Engineer: The target is a bacterial DUF2249 domain-containing protein: MKNDARAGKESPIACDMGAIAPGLRGRHVATGGEVFRAVSEIRELPDGYLFRLPAEPDTLLKTAEFISLERLCCPFLGFTLAAEPEGGPVWLRLTGREGVKEFIREEVGGLLGVAIDWEVAR

The starting nanobody is: EVQLVESGGGLVQPGGSLRLSCTASGMIFNILAMGWYRQAPGNQRELAATITGGGLTLYADSVKGRFTISRDKNTVYLQMNSLKPEDTAVYYCHLRLLFSSGSAEDYWGQGTQVTVSS

Predicted structure:
């Protein structure tokens, strides 16, 4: 029996689709696309990005579905889904250690197929 | 079948304005991005302006402050102000759609000529 005591080990900053059941991978890619196509605003954080999403029930459900699988293939990401009161904005916060911001830029930019201005002034 | 129909090009003097429009028809759903790329003779096609499905707008540095992109349903508009001779190009409408499989595809219009000359 191996000793279970481990020093903190960080996952590589790379998507591992093998952590998602084969039958769910196609849907997961589609769900990610659906979430990020709806982004209306991007804010830079010290450790990640904040994405504004529509204040609609379908968006909330779909974003939660995205997170449920994305955290398996990208365990180096931190996720926060927030809904502001009174029909206010929905926000998806993606965070992580050094290198994660570049990963986020590459993945979201690649999906949208356009050069996003990631240096949006506050 | 997806089709893109552009209009609004033409000849204009430096400092002038033009407004391009492009309408997508066919099975249009899940727009990732819609906008304009331009190509001058001897150059590669380059982004001018695009708007994403959620309304995020993106501009090439060379047109920021002069061009304004907007979208109403499946029609995208490019307001081009303070035009310069270097804006002379064929402007191609671009549409990127997300499919239910998770793949994305790009569609291009025929192009409309914009010429800025005295």
């Amino acid at each position: 029996m191996k000793n279970d005591a481990r020093a903190g080990k960080e996952s590589p900053i790379a998507c591992d689709m093998g952590a998602i059941a084969p039958g769910l991978r196609g849907r997961h890619v589609a769900t990610g696309g659906e979430v990020f196509r709806a982004v209306s605003e991007i804010r830079e954080l010290p450790d990640g990005y904040l994405f504004r999403l529509p204040a609609e029930p379908d968006t909330l459900l779909k974003t939660a579905e995205f997170i449920s699988l994305e955290r398996l293939c990208c365990p180096f990401l931190g996720f926060t889904l927030a809904a502001e009161p009174e029909g206010g904005p929905v926000w998806l916060r993606l965070t992580g250690r050094e290198g994660v911001k570049e990963f986020i830029r590459e993945e979201v930019g690649g999906l949208l197929g356009v050069a996003i201005d990631w240096e949006v002034a506050r | 079948e997806v089709q893109l129909v552009e209009s609004g090009g033409g000849l204009v003097q430096p400092g002038g304005s033009l407004r391009l429009s492009c309408t997508a028809s066919g099975m249009i759903f899940n727009i990732l991005a819609m906008g304009w790329y331009r190509q001058a003779p001897g150059n590669q096609r380059e982004l001018a302006a695009t708007i994403t499905g959620g309304g995020l707008t993106l501009y090439a540095d060379s047109v920021k402050g002069r061009f304004t992109i907007s979208r109403d349903k499946n029609t995208v508009y490019l307001q081009m102000n303070s035009l310069k001779p270097e804006d002379t190009a064929v402007y191609y409408c671009h549409l990127r759609l997300l499919f239910s499989s998770g793949s994305a595809e790009d569609y291009w219009g025929q192009g409309t000529q914009v010429t800025v000359s005295s």

Analyst: Every structure and outcome here is predicted, and none comes from a measurement.

Engineer: The first mutant pairs G55A in the binder's CDR2 loop with L98Y in CDR3. How does it fare?

Analyst: Computed binding goes down, so the starting design remains the parent, the best so far. Binder L98 lies against target helix residues G33 and E34. The larger tyrosine contacts target A30, G33 and L111 and hydrogen-bonds to the V29 backbone. Target R37 gains a hydrogen bond from binder N30 but loses one to the binder's I31 backbone. Position 55 stays peripheral.

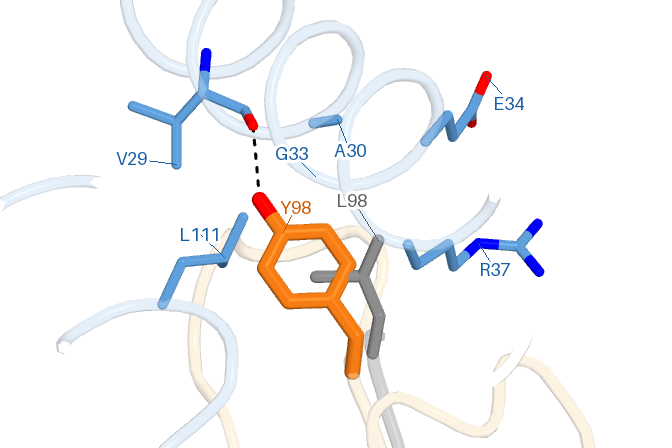
L98Y is shown near target V29, A30, G33 and E34, with the old side chain gray, the new one orange and target residues blue. These views use one predicted model apiece and draw its polar contacts as dashes; the text counts only contacts that most of the models share.

Engineer: What about L32I in CDR1 with L58I in CDR2?

Analyst: This mutant is predicted to bind more tightly and becomes the parent. Both swaps move a hydrophobic side chain's branch closer to the backbone. Binder residue 32 trades target R37 and L111 for L112, while 58 keeps target V114 and I116. A better fit at L112 is plausible, though neither swap is tested alone.

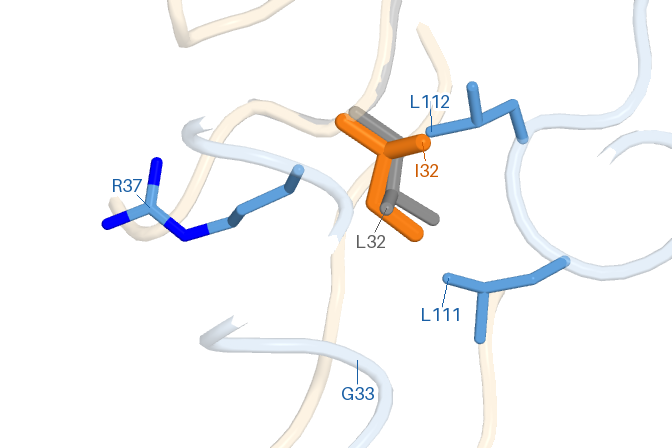
L32I is shown with target R37, L111 and L112.

Engineer: And G53T with G55L, both in CDR2?

Analyst: The calculation strongly disfavors them. The parent's G53 makes a backbone-to-backbone hydrogen bond with target R37, which threonine only grazes. The new leucine finds no stable partner, and binder L56 loses target S40. The added bulk seems to unsettle the loop without burying anything useful.

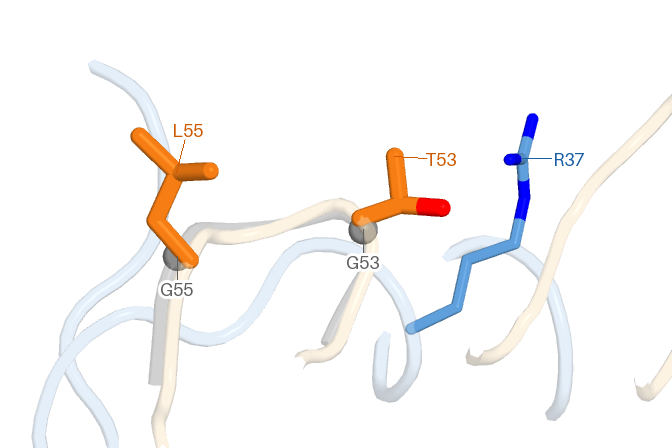
G53T and G55L appear beside target R37.

Engineer: Suppose the swap is G53S, together with A33I in CDR1?

Analyst: Computed binding drops sharply. The serine still hydrogen-bonds to the target's R37 backbone, and isoleucine meets target V114 more fully than alanine does. But binder N30 and I31 lose their hold on R37, and binder I32 leaves target L112. One improved contact comes with losses along CDR1.

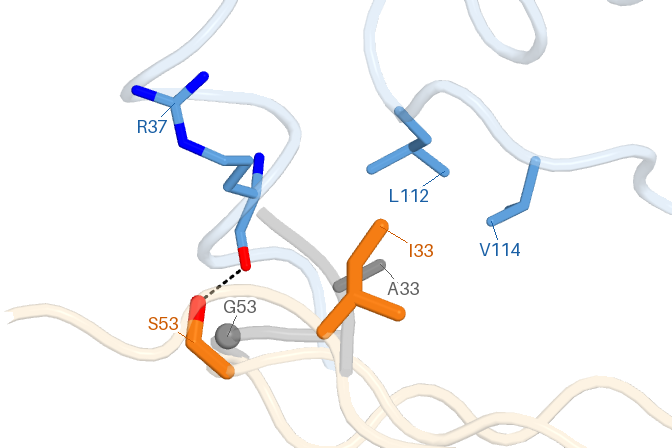
A33I and G53S are drawn with target R37, L112 and V114.

Engineer: How about G53Q with L98T?

Analyst: That mutant is predicted to bind much more weakly. Glutamine rests against target R37 without glycine's backbone bond, and binder N30 and I31 again lose their contacts there. At binder position 98, threonine gives up target G33 and E34, perhaps because it is too short to cover that helix surface.

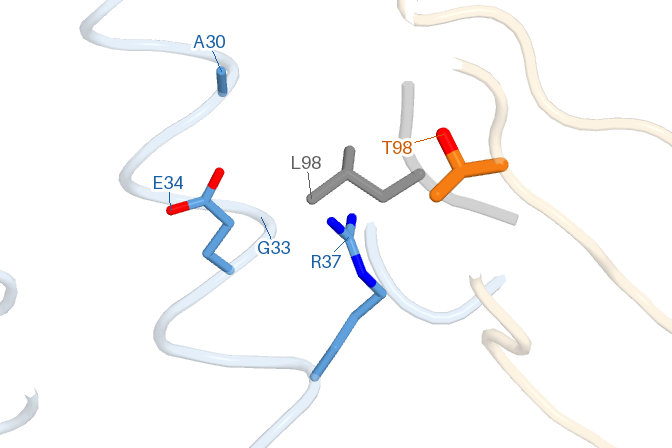
L98T is shown with target A30, G33, E34 and R37.

Engineer: What do I58A in CDR2 and S101D in CDR3 do?

Analyst: Computed binding goes up, and both pass into the parent. The smaller A58 contacts target A115 and I116, and neighboring binder T57 gains a backbone-to-backbone bond with target D117, suggesting that the chains can approach more closely. Binder A33 gains target V114 and binder L56 gains I116, although binder T50 loses V114 and framework K64 loses its salt bridge to D117. Binder position 101 stays marginal, but its contribution cannot be separated.

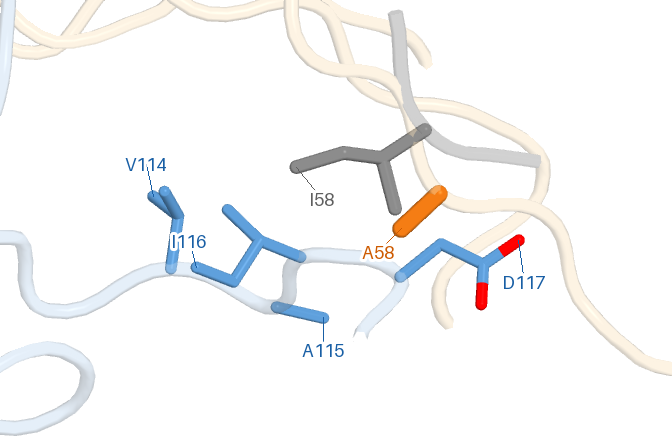
I58A appears alongside target V114, A115, I116 and D117.

Engineer: Next, G54V and L56F in CDR2?

Analyst: They are heavily disfavored by the calculation, which yields no reliable bound arrangement. In the parent, G54 bonds backbone to backbone with target R37, and L56 nestles among target V39, S40, E41, I42 and I116. Larger side chains may not fit there, but there are no trustworthy new contacts to confirm that.

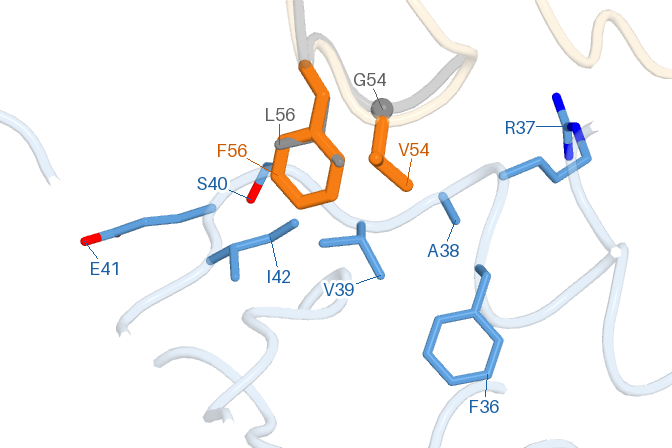
L56F and G54V are laid onto the parent's pose, near target R37, V39, S40, E41 and I42.

Engineer: What happens with two acidic swaps in CDR2, T50D and L56E?

Analyst: Computed binding falls steeply, and the binder adopts a different pose. Its D50 forms a salt bridge with target R37, but E56 leaves the leucine's patch and only skims other residues. A charge probably suits that partly hydrophobic patch poorly, and the new salt bridge does not rescue the mutant.

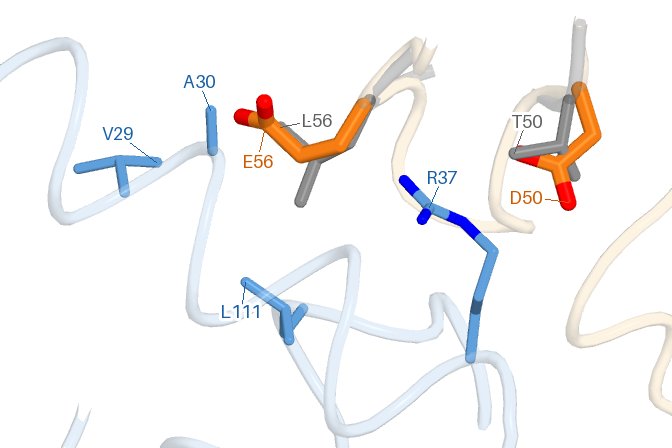
L56E and T50D are shown with target V29, A30, R37 and L111, the old binder laid onto the new pose.

Engineer: And I31V in CDR1 with F99L in CDR3?

Analyst: Predicted binding is essentially unchanged, so the parent stays. Binder residue 31 bonds to target R37 through its backbone, and the similarly branched valine preserves that. Binder F99 only brushes target A30, so little is lost when leucine makes no lasting contact.

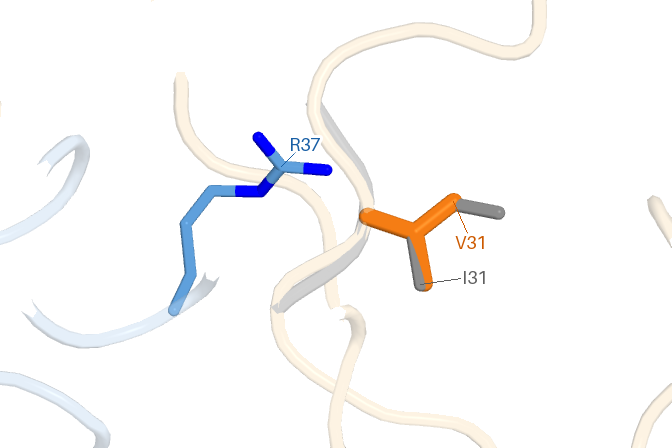
I31V is drawn next to target R37.

Engineer: What about I31G, paired with G102D in CDR3?

Analyst: This one is predicted to bind far more weakly. The binder's backbone bond from 31 to target R37 disappears, possibly because a branched side chain helps hold the loop in shape. Binder D102 gains contact with target V29 and binder K64 regains its salt bridge, but binder L98 loses target G33 and E34.

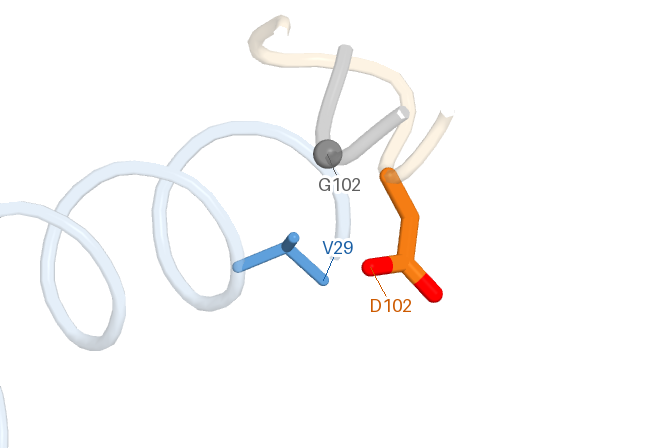
G102D appears near target V29, with the old binder laid onto the new pose.

Engineer: How do I32Y in CDR1 and T52S in CDR2 compare with the parent?

Analyst: They are strongly disfavored by the calculation. Tyrosine exchanges target L112 for R37, L111 and G113, plus a hydrogen bond to the G110 backbone, while serine meets target G113 and V114. The pose shifts, and binder I31 and G53 lose their backbone bonds to R37. The large ring may be accommodated only by moving the binder.

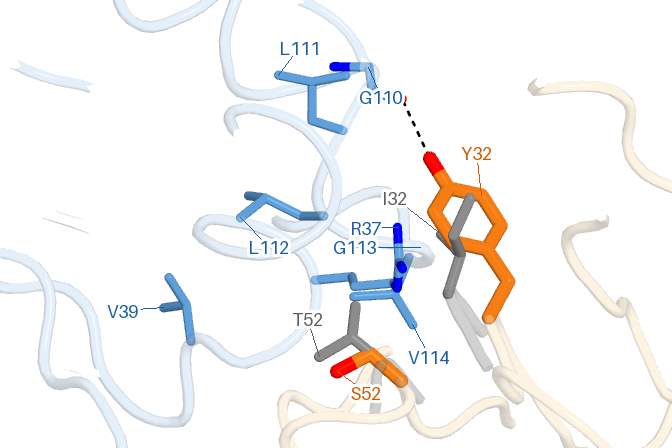
I32Y and T52S are shown among target R37, G110, L111, L112, G113 and V114.

Engineer: Take N30E in CDR1 with R96Q in CDR3. What follows?

Analyst: A large fall in computed binding. The parent's R96 lies against target G113 and hydrogen-bonds to the L112 backbone, and the shorter glutamine does neither. Binder E30 forms a salt bridge with target R37, yet binder I31 and G53 lose their backbone bonds to it, and I32 loses target L112. Pairing charges does not make up the difference.

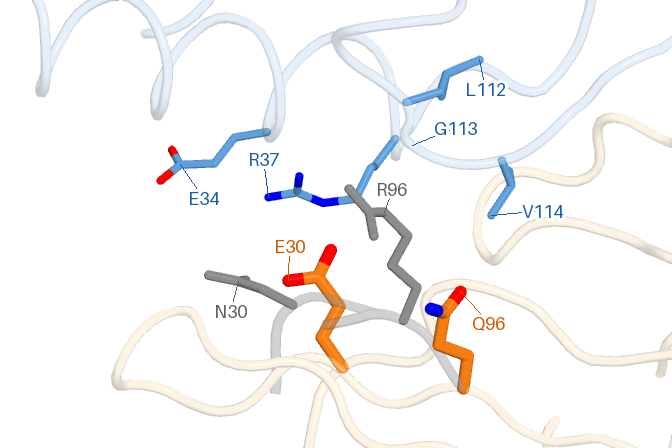
R96Q and N30E are drawn with target E34, R37, L112 and G113.

Engineer: And T52I in CDR2 with L98G in CDR3?

Analyst: The mutant is predicted to bind more weakly. Isoleucine makes fuller contact with target R37 and I116 than threonine does, and binder I32 also reaches R37. Glycine, however, has no side chain to lay across target G33 and E34, a loss that probably outweighs those gains.

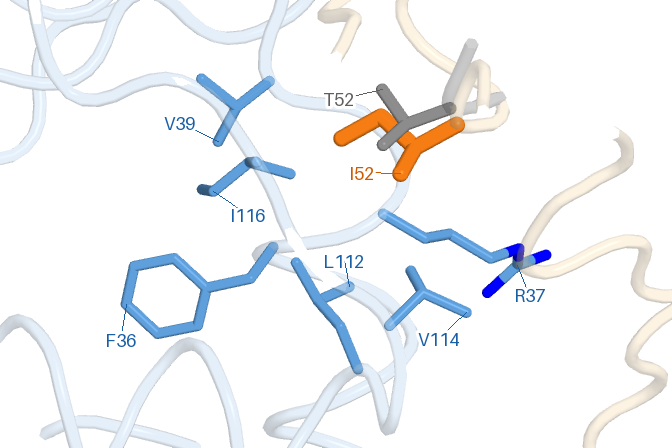
T52I is shown near target R37, V39, V114 and I116.

Engineer: What about N30D and I31N, side by side in CDR1?

Analyst: Computed binding goes down a long way. Neither new residue holds on to target R37. The losses extend to binder G53's bond with R37 and the contacts of binder I32 and R96 with target L112. Binder Y59 and K64 gain interactions with target D117, apparently too little to compensate.

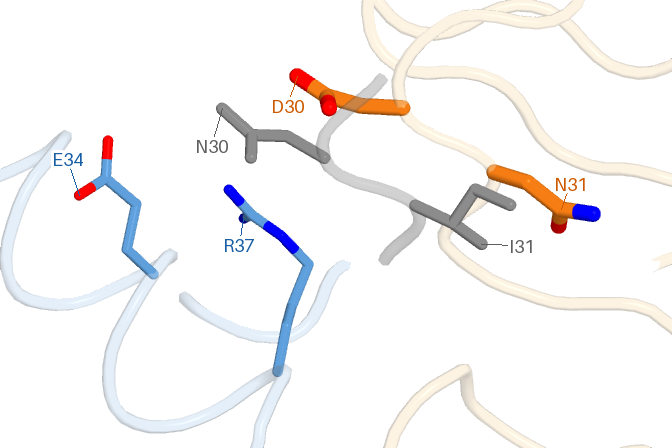
N30D and I31N appear with target E34 and R37.

Engineer: How does the CDR2 pair G53D and T57K do?

Analyst: It is favored by the calculation and becomes the parent. Aspartate keeps the backbone bond to target R37 while lying against that arginine and forming a salt bridge. Threonine, serine and glutamine offer no such charge, which may explain the contrast, though each comes with a second swap. Binder K57 loses threonine's backbone bond to target D117, and binder L56 loses target I116. Elsewhere, binder N30, T50 and L98 gain target E34, A115 and A30, respectively.

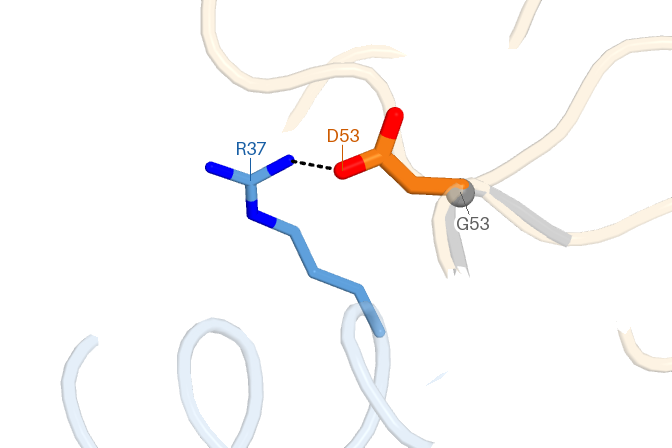
G53D is drawn beside target R37.

Engineer: What do two lysines do, T50K in CDR2 and L98K in CDR3?

Analyst: Predicted binding is much weaker. Binder position 50 loses target A115, and 98 abandons target A30, G33 and E34 for a glancing contact with target E56. The pose shifts, and binder N30 loses its hydrogen bonds. Long, charged side chains seem ill suited to these close-fitting spots, even with acidic E34 nearby.

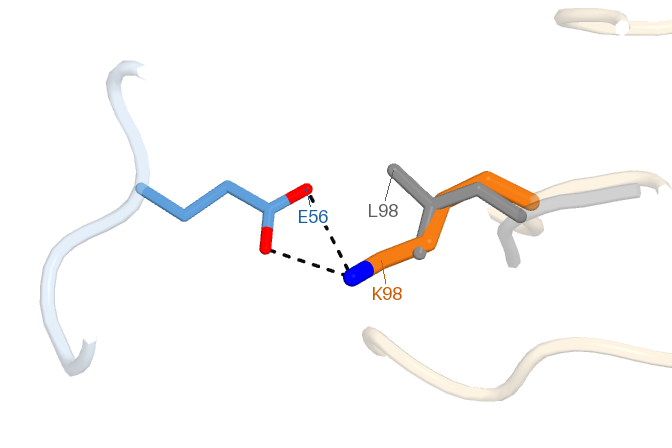
L98K is shown with target E56, the old binder laid onto the new pose.

Engineer: And I32T in CDR1 with L56V in CDR2?

Analyst: The calculation disfavors them by a wide margin. Threonine keeps target L112, bonds to its backbone and reaches R37, while the shorter valine retains target V39, S40 and I42 but loses E41. Those local changes hardly explain so large a drop. The loss of hydrogen bonds from binder N30 and I31 to the target helix may matter more.

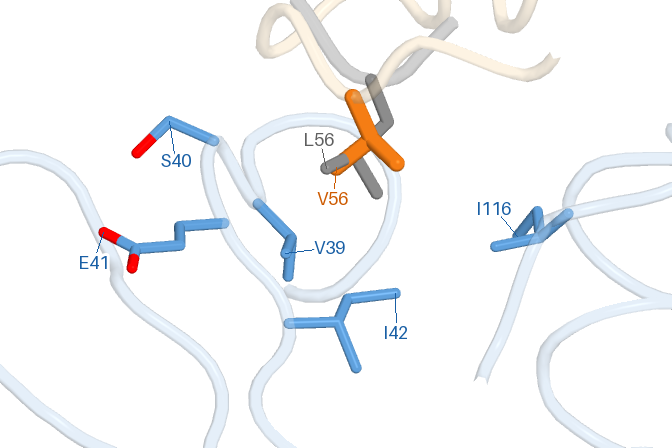
L56V appears against target V39, S40, E41 and I42.

Engineer: What about H94K and G102S, both in CDR3?

Analyst: Computed binding goes down. Lysine, like histidine, only skirts target V114, while serine adds contact with target V29 and A30. Binder L98 loses A30, but binder L56 recovers target I116 and K57 gains a backbone bond to target D117. The contacts offer no clear explanation.

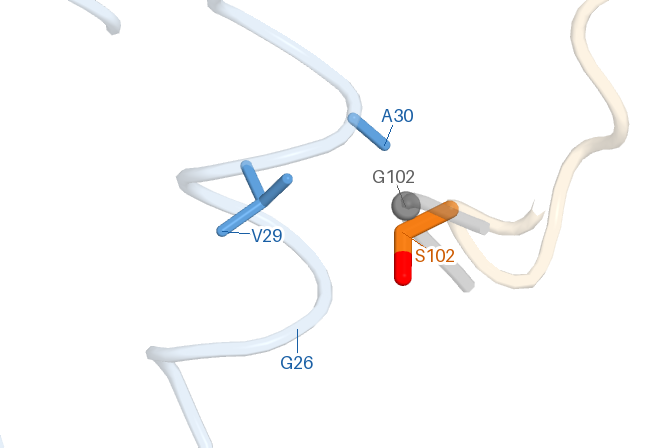
G102S is shown near target G26, V29 and A30.

Engineer: And the aromatic swaps T50F and K57Y in CDR2?

Analyst: That mutant is predicted to bind more weakly, so the parent stands. Phenylalanine spreads over target V114, A115 and I116, but binder A33 and A58 lose V114 and A115, respectively, suggesting that the ring displaces its neighbors. Tyrosine finds no stable partner, and binder L98 loses target A30.

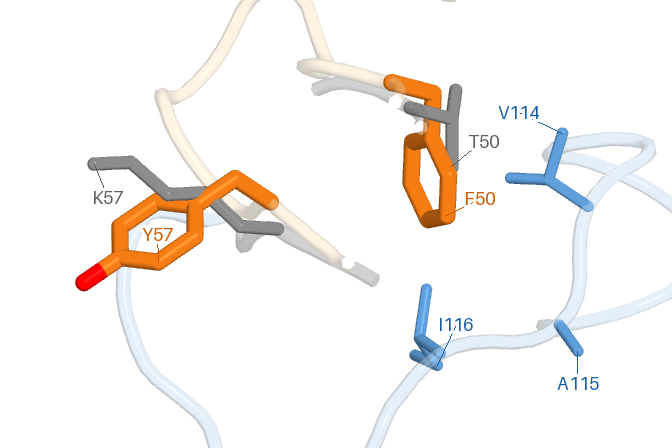
T50F and K57Y are drawn with target V114, A115 and I116.

Engineer: Which design comes out best overall?

Analyst: The one carrying L32I, G53D, T57K, L58A and S101D, with position 58 passing through isoleucine on the way. It is predicted to bind far more tightly than the starting nanobody, with a confidently modelled interface. Its sequence is: EVQLVESGGGLVQPGGSLRLSCTASGMIFNIIAMGWYRQAPGNQRELAATITDGGLKAYADSVKGRFTISRDKNTVYLQMNSLKPEDTAVYYCHLRLLFSDGSAEDYWGQGTQVTVSS

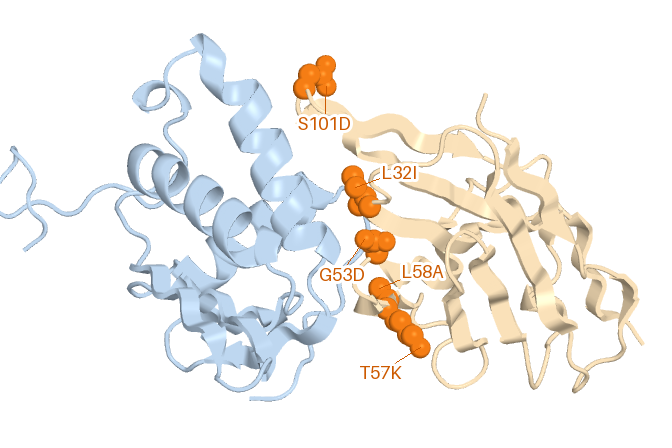
The final complex shows the target in pale blue and the binder in pale orange, with side chains that differ from the start as orange spheres.

Engineer: So what does this target want from a binder?

Analyst: The predictions favor surrounding target R37 with backbone hydrogen bonds from binder positions 31, 53 and 54, supported by asparagine at 30 and aspartate at 53. Isoleucine or valine suits 31, and glycine is the safer choice at 54.

Around that center, they favor moderately sized hydrophobic side chains: binder I32 on target L112, L56 on the target stretch from V39 to I42, and L98 on the target helix at A30, G33 and E34. Small binder residues at 33, 50 and 58 fit along target V114 to I116, while binder R96 reaches the target's L112 backbone.

Because the swaps come in pairs, individual preferences remain inferences. Still, the calculation disfavors mutants with aromatic rings at binder 32, 50, 56 or 98, charges at 50, 56 or 98, or shorter replacements for those two leucines. Above all, it disfavors gaining a contact, even a salt bridge, at the cost of the backbone bonds to target R37.